User: The target is a CC-NBS-LRR class disease resistance protein from Prunus dulcis, possibly a single domain: MANLAKLEFAALDLSGDNYLSWVLDAKIHLRANGLGQTIVDENDASPEENAKAMIFLRRHIHEALKSEYVVVDEPLVLWKALGERYDHQRTVTLPRARYE

The starting nanobody, numbered sequentially along its chain: QVKLEESGGGSVQAGGSLRLSCAASGHTYGNTLMGWFRQVPGKEREGVARIFTSDGTTWYADSVRDRFTISQDNAKNTVYLQMNSLKLEDTAIYYCTLFEIDLPGADIKSDVWGQGTQVTVSS

Co-folded model of the target and the binder:
Amino acid sequence: MANLAKLEFAALDLSGDNYLSWVLDAKIHLRANGLGQTIVDENDASPEENAKAMIFLRRHIHEALKSEYVVVDEPLVLWKALGERYDHQRTVTLPRARYE
Amino acid sequence: QVKLEESGGGSVQAGGSLRLSCAASGHTYGNTLMGWFRQVPGKEREGVARIFTSDGTTWYADSVRDRFTISQDNAKNTVYLQMNSLKLEDTAIYYCTLFEIDLPGADIKSDVWGQGTQVTVSS
């Protein structure tokens, strides 16, 4: 696993302080790789597409979150769970996407 | 309809520099995120750098931080990627990208991709 320690963008931290920027990063990377539909409601993504998106999302979240959601095998389910957990700042405090 | 014209790229020895340019033609609506993805054949496309053109906020992949600088020329609807201290692993096809984003939800309304520019770093 030659590049295991190298991340394309910052992983979602356990506190969720970087949640909004992480959402933007994840959305554009999934879309760039033909996987944008995997996190959209009522999508018809194939099992292969869902598996690729799961690998990508798990690679970009904190290790504790990987452990907590280890049984989740659908990217949309994981996506919604993370939103439910962290998406309070987007609706209350941030006027625009923050990117670090 | 927005179109992207890419320029720059080519071959350089490790430690060298290159500058990529990307000019947007056509009108964009709302918040615009311009930048570059890169791809080694057979691998995933990975983000390199991007800039919100409205306020100049930038982002860089950890692998290029402190070596690459993205900037914009508002008058020309053009963004630039200055690539310094190039390494062998920077060899890839670089795609200019433009995303139209709805805020505050960070929803992607559309994306536009350039044709790609080869960057080759040799030892």
């Amino acid at each position: 696993m030659a590049n295991l320690a190298k991340l394309e963008f910052a992983a979602l931290d356990l506190s969720g302080d970087n949640y909004l920027s992480w959402v933007l990063d994840a959305k554009i990377h999934l879309r760039a790789n033909g996987l944008g539909q995997t996190i959209v409601d009522e999508n018809d993504a194939s099992p292969e597409e869902n598996a690729k998106a799961m690998i990508f999302l798990r690679r970009h979240i904190h290790e504790a979150l990987k452990s907590e959601y280890v049984v989740v095998d659908e990217p949309l389910v994981l996506w919604k769970a993370l939103g439910e957990r962290y998406d309070h700042q987007r609706t209350v405090t941030l006027p625009r996407a923050r990117y670090e | 309809q927005v179109k992207l014209e890419e320029s720059g790229g080519g071959s350089v020895q490790a430690g060298g520099s290159l500058r990529l340019s990307c000019a947007a033609s056509g009108h964009t609506y709302g918040n615009t995120l311009m930048g570059w993805f890169r791809q080694v054949p057979g691998k995933e496309r990975e983000g390199v750098a991007r800039i919100f053109t409205s306020d100049g906020t930038t982002w860089y992949a950890d692998s290029v931080r402190d070596r690459f600088t993205i900037s914009q020329d508002n008058a020309k609807n053009t963004v630039y990627l200055q690539m310094n201290s190039l390494k062998l692993e920077d060899t890839a096809i670089y795609y200019c990208t433009l995303f139209e984003i709805d805020l505050p939800g960070a929803d992607i309304k559309s994306d536009v991709w350039g044709q790609g520019t080869q960057v080759t770093v040799s030892s």

Expert: All structures and binding changes described here are predictions rather than measurements.

User: The first round is I108Q. In the binder's CDR3, I108 rests against target K27, I28 and R31. Is binding stronger or weaker?

Expert: Much weaker, as predicted. The variant has no reliable placement on the target. Polar glutamine probably suits I28 and the carbon stems of K27 and R31 poorly.

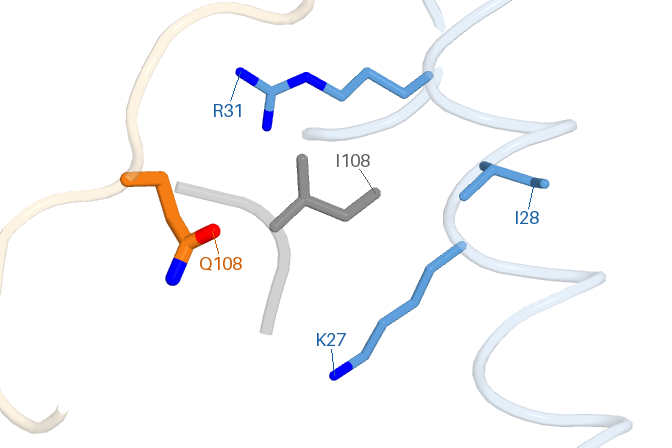
I108Q overlaid on the earlier pose, with the old side chain gray, the new one orange and target K27, I28 and R31 blue. Throughout, dashed lines are the polar contacts of just the one model drawn; a bond that most other predictions lack is treated as absent in the text.

User: Binder G105 makes backbone hydrogen bonds to target K27 and R90. Would G105D make the binder better?

Expert: Probably not; it looks unchanged. Aspartate only grazes K27, forming no salt bridge, and binder G47 loses its hydrogen bond to target H29. The starting design remains the current lead.

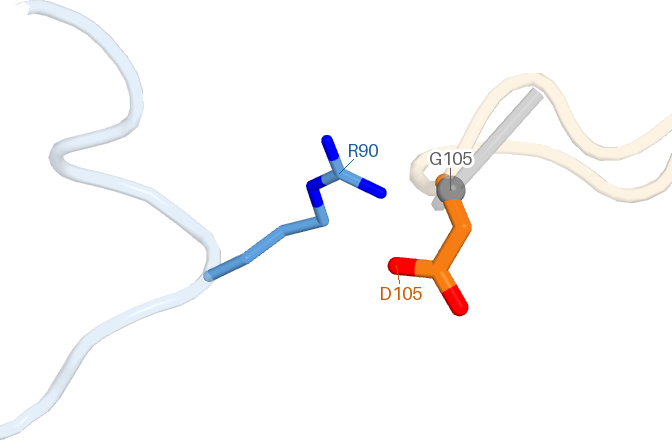
G105D with target R90.

User: Binder F99, in CDR3, sits against target I28. What's the verdict on F99W?

Expert: Favorable: stronger predicted binding, making this the current lead. Tryptophan keeps I28 and reaches target R31. Its larger ring plausibly covers more of the helix, outweighing contacts lost by binder G47, R50 and D111.

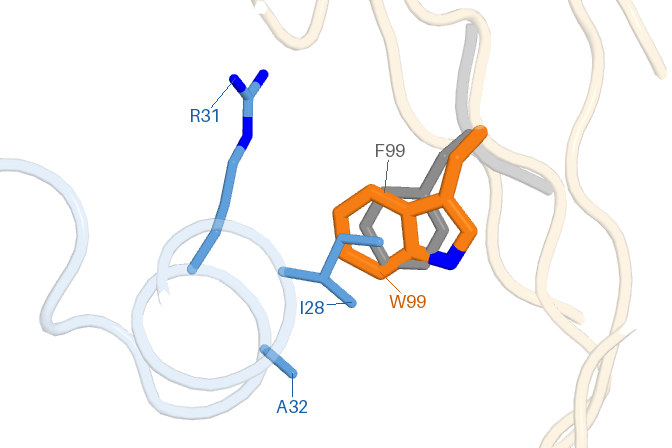
F99W with target I28, R31 and A32.

User: What's the likely effect of W99M/P104L? Binder W99 covers target I28 and R31, while P104 skims target L20, R90, T91 and V92.

Expert: Likely a large loss in binding, with no dependable pose. Removing the broad ring may be responsible, but leucine could also disturb the loop.

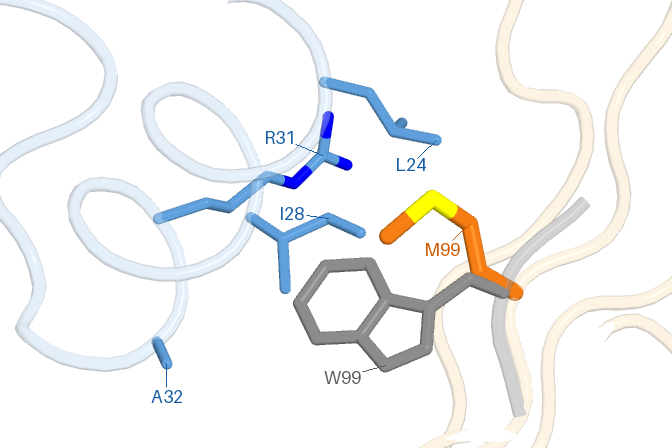
W99M overlaid on the earlier pose, with target L24, I28, R31 and A32.

User: Binder W59, in CDR2, contacts target E8 and F9, and I101, in CDR3, contacts target L24. Is W59Y/I101W stronger or weaker?

Expert: Predicted to be far weaker. No convincing complex emerges. Tyrosine may cover the target loop less well, or tryptophan may crowd the helix; this round cannot separate them.

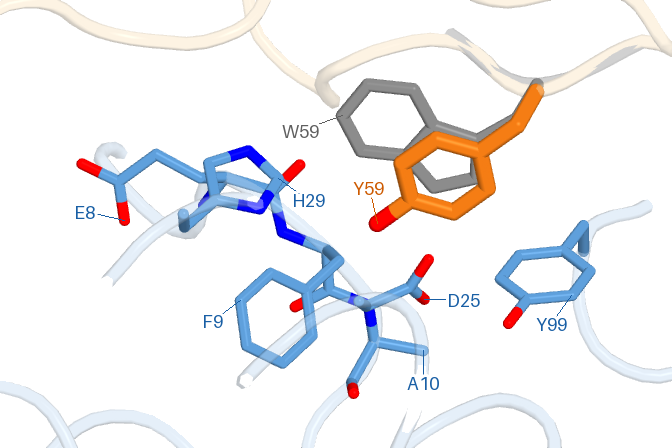
W59Y overlaid on the earlier pose, with target E8, F9, A10, D25, H29 and Y99.

User: Binder D107 forms a salt bridge with target K27, and S110 brushes target R31. Would D107P/S110G be an improvement?

Expert: Probably not; it looks worse. The pose shifts, both new residues touch their partners only lightly, and binder A106 leaves target L24. Losing the charge pair is a plausible cause, though both substitutions also alter backbone flexibility.

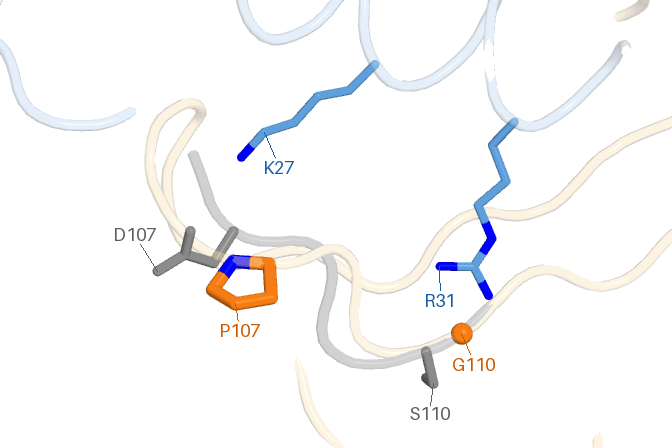
D107P/S110G with target K27 and R31.

User: Binder F52 lies against target L24 and L94. Binder A106 also meets L24, and its backbone bonds to target K27. What's the verdict on F52S/A106N?

Expert: Indifferent: no real predicted change. Serine has no lasting contact, while asparagine keeps alanine's interactions and adds a hydrogen bond to the target's L20 backbone. A loss and a gain may cancel. Neither substitution is kept.

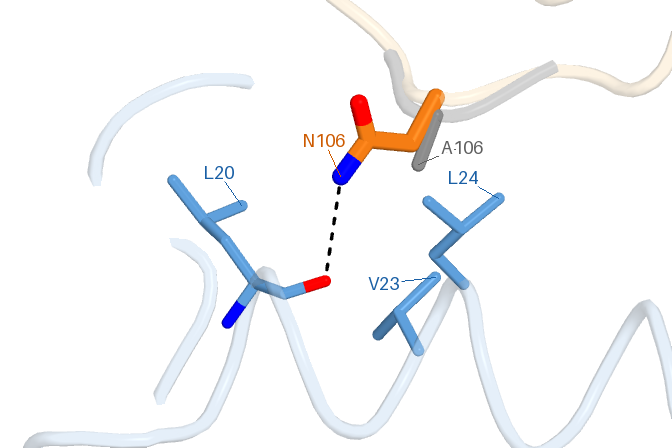
A106N with target L20, V23 and L24.

User: What should we expect from P104A, given the binder proline's faint contacts with target L20, R90, T91 and V92?

Expert: Likely no real change, so proline stays. Alanine makes no persistent contact, and the pose shifts: binder W99 gains target A32, while binder A106 loses target L24. The proline ring seems dispensable.

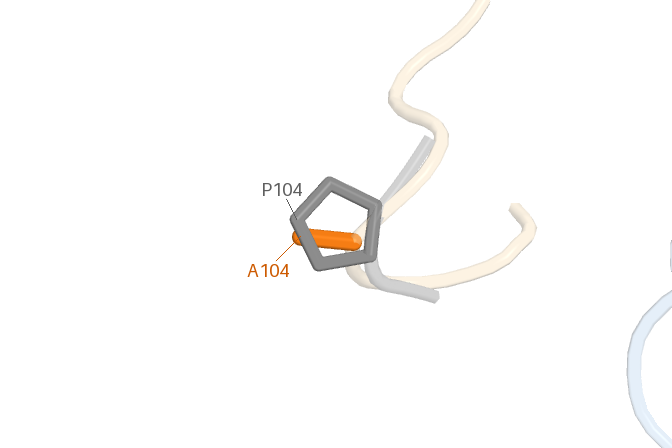
P104A, with the old binder overlaid on the new pose.

User: Binder L33, in CDR1, just reaches target I28, and G56, in CDR2, has no regular partner. Does L33V/G56E bind more strongly or more weakly?

Expert: More strongly in the prediction, and both substitutions join the current lead. Valine settles against I28, while glutamate finds no stable partner. Along the target's N-terminal loop, binder E46 gains E8, binder W59 trades E8 for A10, and binder D62 forms a backbone hydrogen bond with L7. The compact, branched valine may seat the binder better, but its effect is not isolated.

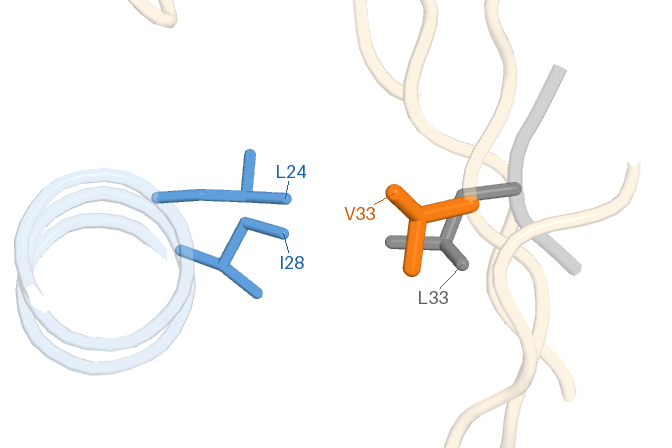
L33V with target L24 and I28.

User: Binder R50, in CDR2, forms a salt bridge with target D25, and I101 leans on target L24. Would R50H/I101M help?

Expert: Probably not; it looks much worse, with no trustworthy pose. Histidine is shorter and mostly uncharged, so it presumably cannot maintain the bridge. Flexible methionine may contribute too.

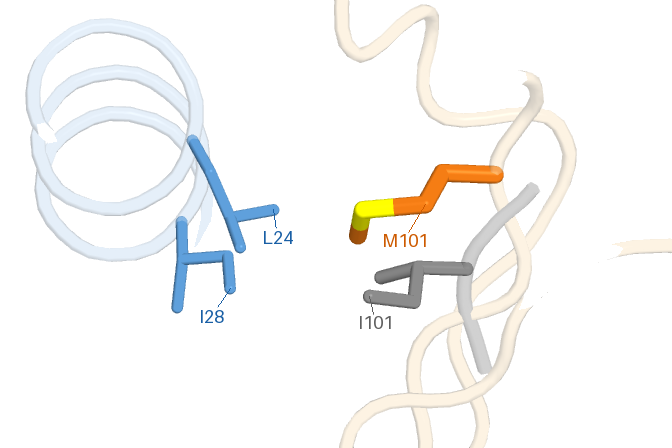
I101M with target L24 and I28.

User: Binder F52 and A106 both touch target L24, and the A106 backbone bonds to target K27. What's the verdict on F52V/A106P?

Expert: Unfavorable: much weaker predicted binding. Proline keeps the bond and contacts target L20, V23 and L24, but valine disengages. Binder V33, E46 and W59 lose their packing against target I28, E8 and A10. Since the F52 ring was removed without a net penalty earlier, its absence may not be the whole explanation.

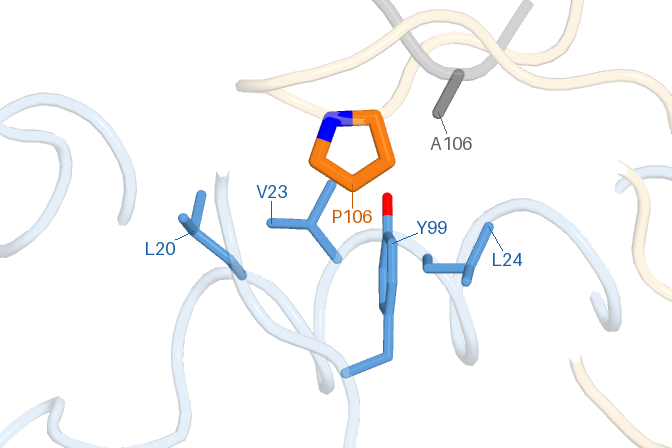
A106P with target L20, V23, L24 and Y99.

User: What's the likely effect of R50H/L103S? Binder R50 pairs with target D25, while L103 has no consistent contact.

Expert: Likely a large loss in binding. Neither new residue engages the target, and binder V33, E46 and W59 lose the same packing. Both rounds containing R50H fare badly, pointing to the salt bridge, although neither tests it alone.

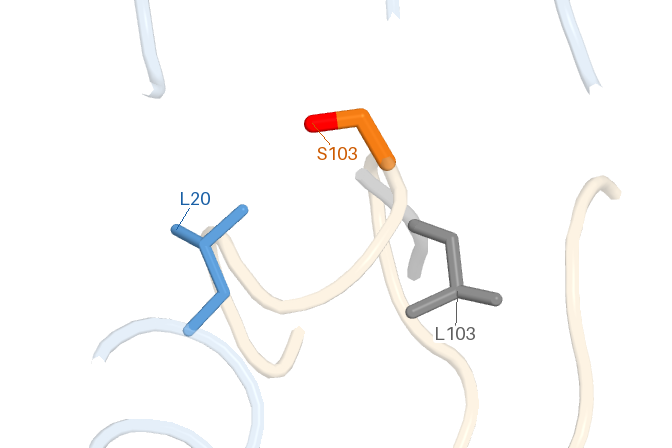
L103S with target L20.

User: D107T replaces the binder aspartate paired with target K27. Stronger or weaker?

Expert: Far weaker, by prediction. Threonine only brushes target L24 and K27, the pose moves, and framework contacts with target A32 and E8 disappear. The charge pair probably anchors CDR3 in a way a neutral hydroxyl cannot.

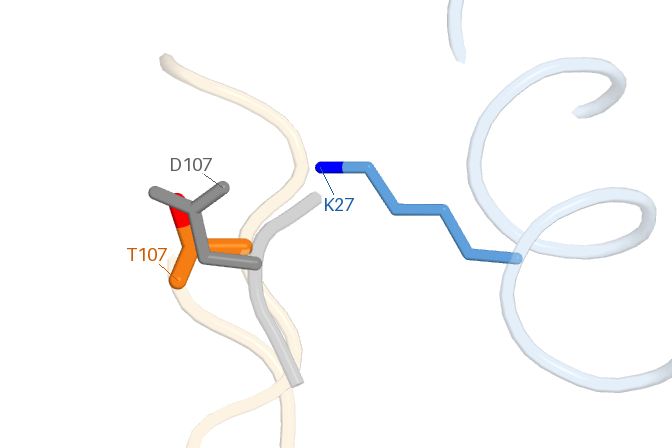
D107T with target K27.

User: Binder G105 now only grazes target K27. Would G105W make the binder better?

Expert: Probably not; it looks about equal, and glycine stays. Tryptophan merely skims target K27 and R90. As with aspartate, this suggests a tolerant position at the interface's edge.

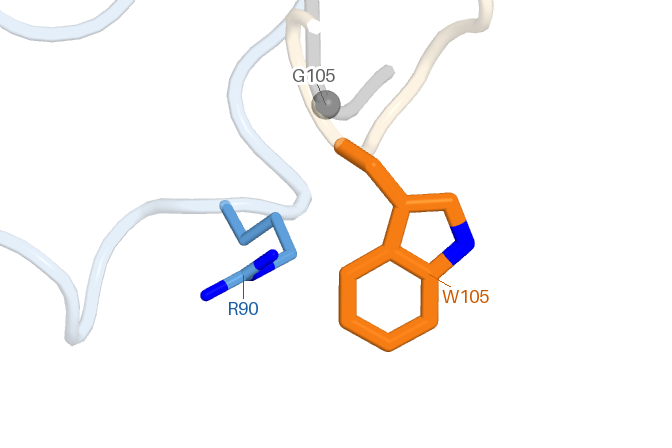
G105W with target R90.

User: Binder F52 rests on target L24, and D107 pairs with target K27. What's the verdict on F52Y/D107T?

Expert: Unfavorable: a large predicted drop. Tyrosine retains L24, but threonine hardly reaches K27, and binder V33, E46 and W59 lose packing. D107T alone was very costly, so it could account for this result.

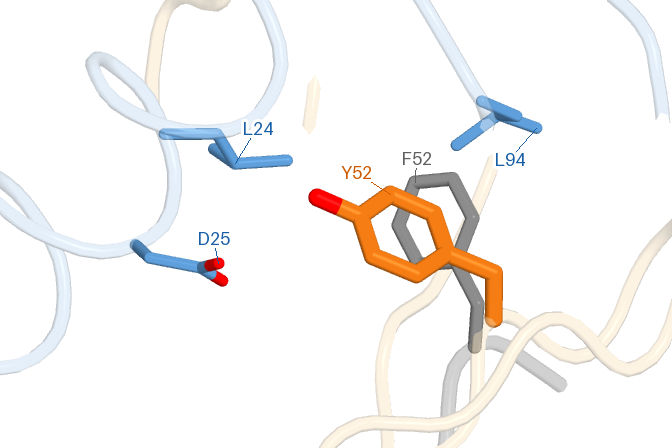
F52Y with target L24, D25 and L94.

User: What is I108A likely to do, where the binder's isoleucine nestles against target K27, I28 and R31?

Expert: It likely weakens binding greatly, leaving no credible pose. With both small alanine and polar glutamine faring badly, the position appears to need hydrophobic bulk.

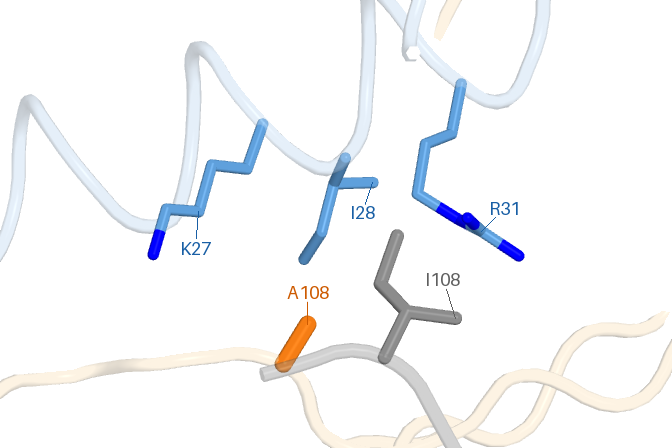
I108A overlaid on the earlier pose, with target K27, I28 and R31.

User: D107Y puts an aromatic ring where the binder's aspartate bridges to target K27. Is that stronger or weaker?

Expert: Much weaker in the model. Tyrosine makes only glancing contact with K27, and binder R45 loses its hydrogen bond to the target's A32 backbone. Size apparently cannot replace the negative charge.

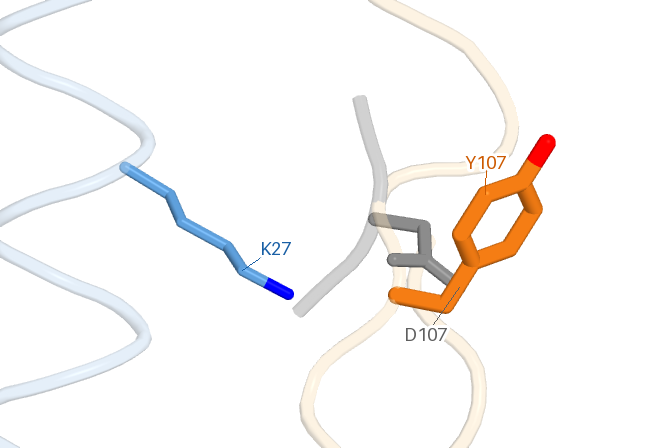
D107Y with target K27.

User: Binder T57, in CDR2, has no lasting contact, and P104 lightly touches target R90. Would T57S/P104A improve things?

Expert: Probably, yes, and it becomes the current lead. Neither new residue holds a target contact, while binder W99 and I108 lose their packing against target A32 and K27, respectively. The contacts do not explain the gain. P104A was neutral in an earlier lead, but that different background prevents crediting T57S alone.

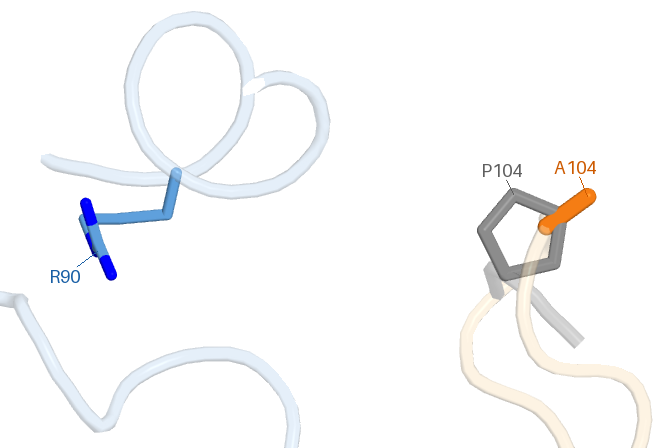
P104A with target R90.

User: Which design is best overall, and what does this target want?

Expert: The best, predicted to bind far better than the start, carries L33V/G56E/T57S/F99W/P104A: QVKLEESGGGSVQAGGSLRLSCAASGHTYGNTVMGWFRQVPGKEREGVARIFTSDESTWYADSVRDRFTISQDNAKNTVYLQMNSLKLEDTAIYYCTLWEIDLAGADIKSDVWGQGTQVTVSS

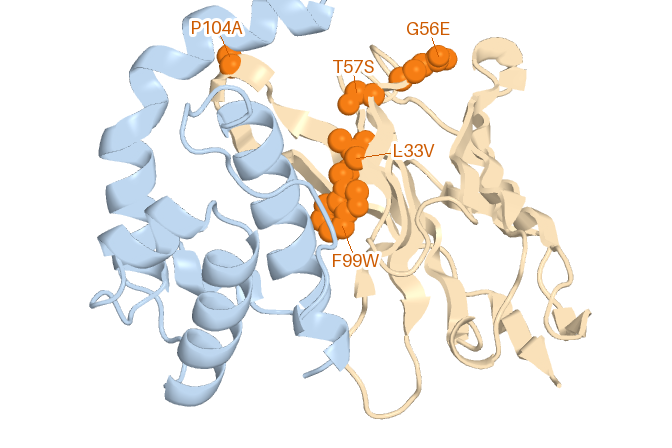
The final complex, with the target pale blue, the binder pale orange and side chains that differ from the start as orange spheres.

The predictions favor hydrophobic coverage of the target helix around I28 and R31, using a broad aromatic at binder position 99 and a bulky aliphatic at 108. Binder V33, F37, F52, I101 and W113 extend that coverage from target L24 to A32, while binder E46, G47, W59 and D62 hold the target loop from K6 to A10.

They also favor complementary charges beside this patch: binder D107 against target K27 and, on less direct evidence, binder R50 against target D25. Binder position 105 tolerates very different side chains, and 104 accepts alanine. The changes to avoid are neutralizing either salt bridge and making binder position 108 small or polar.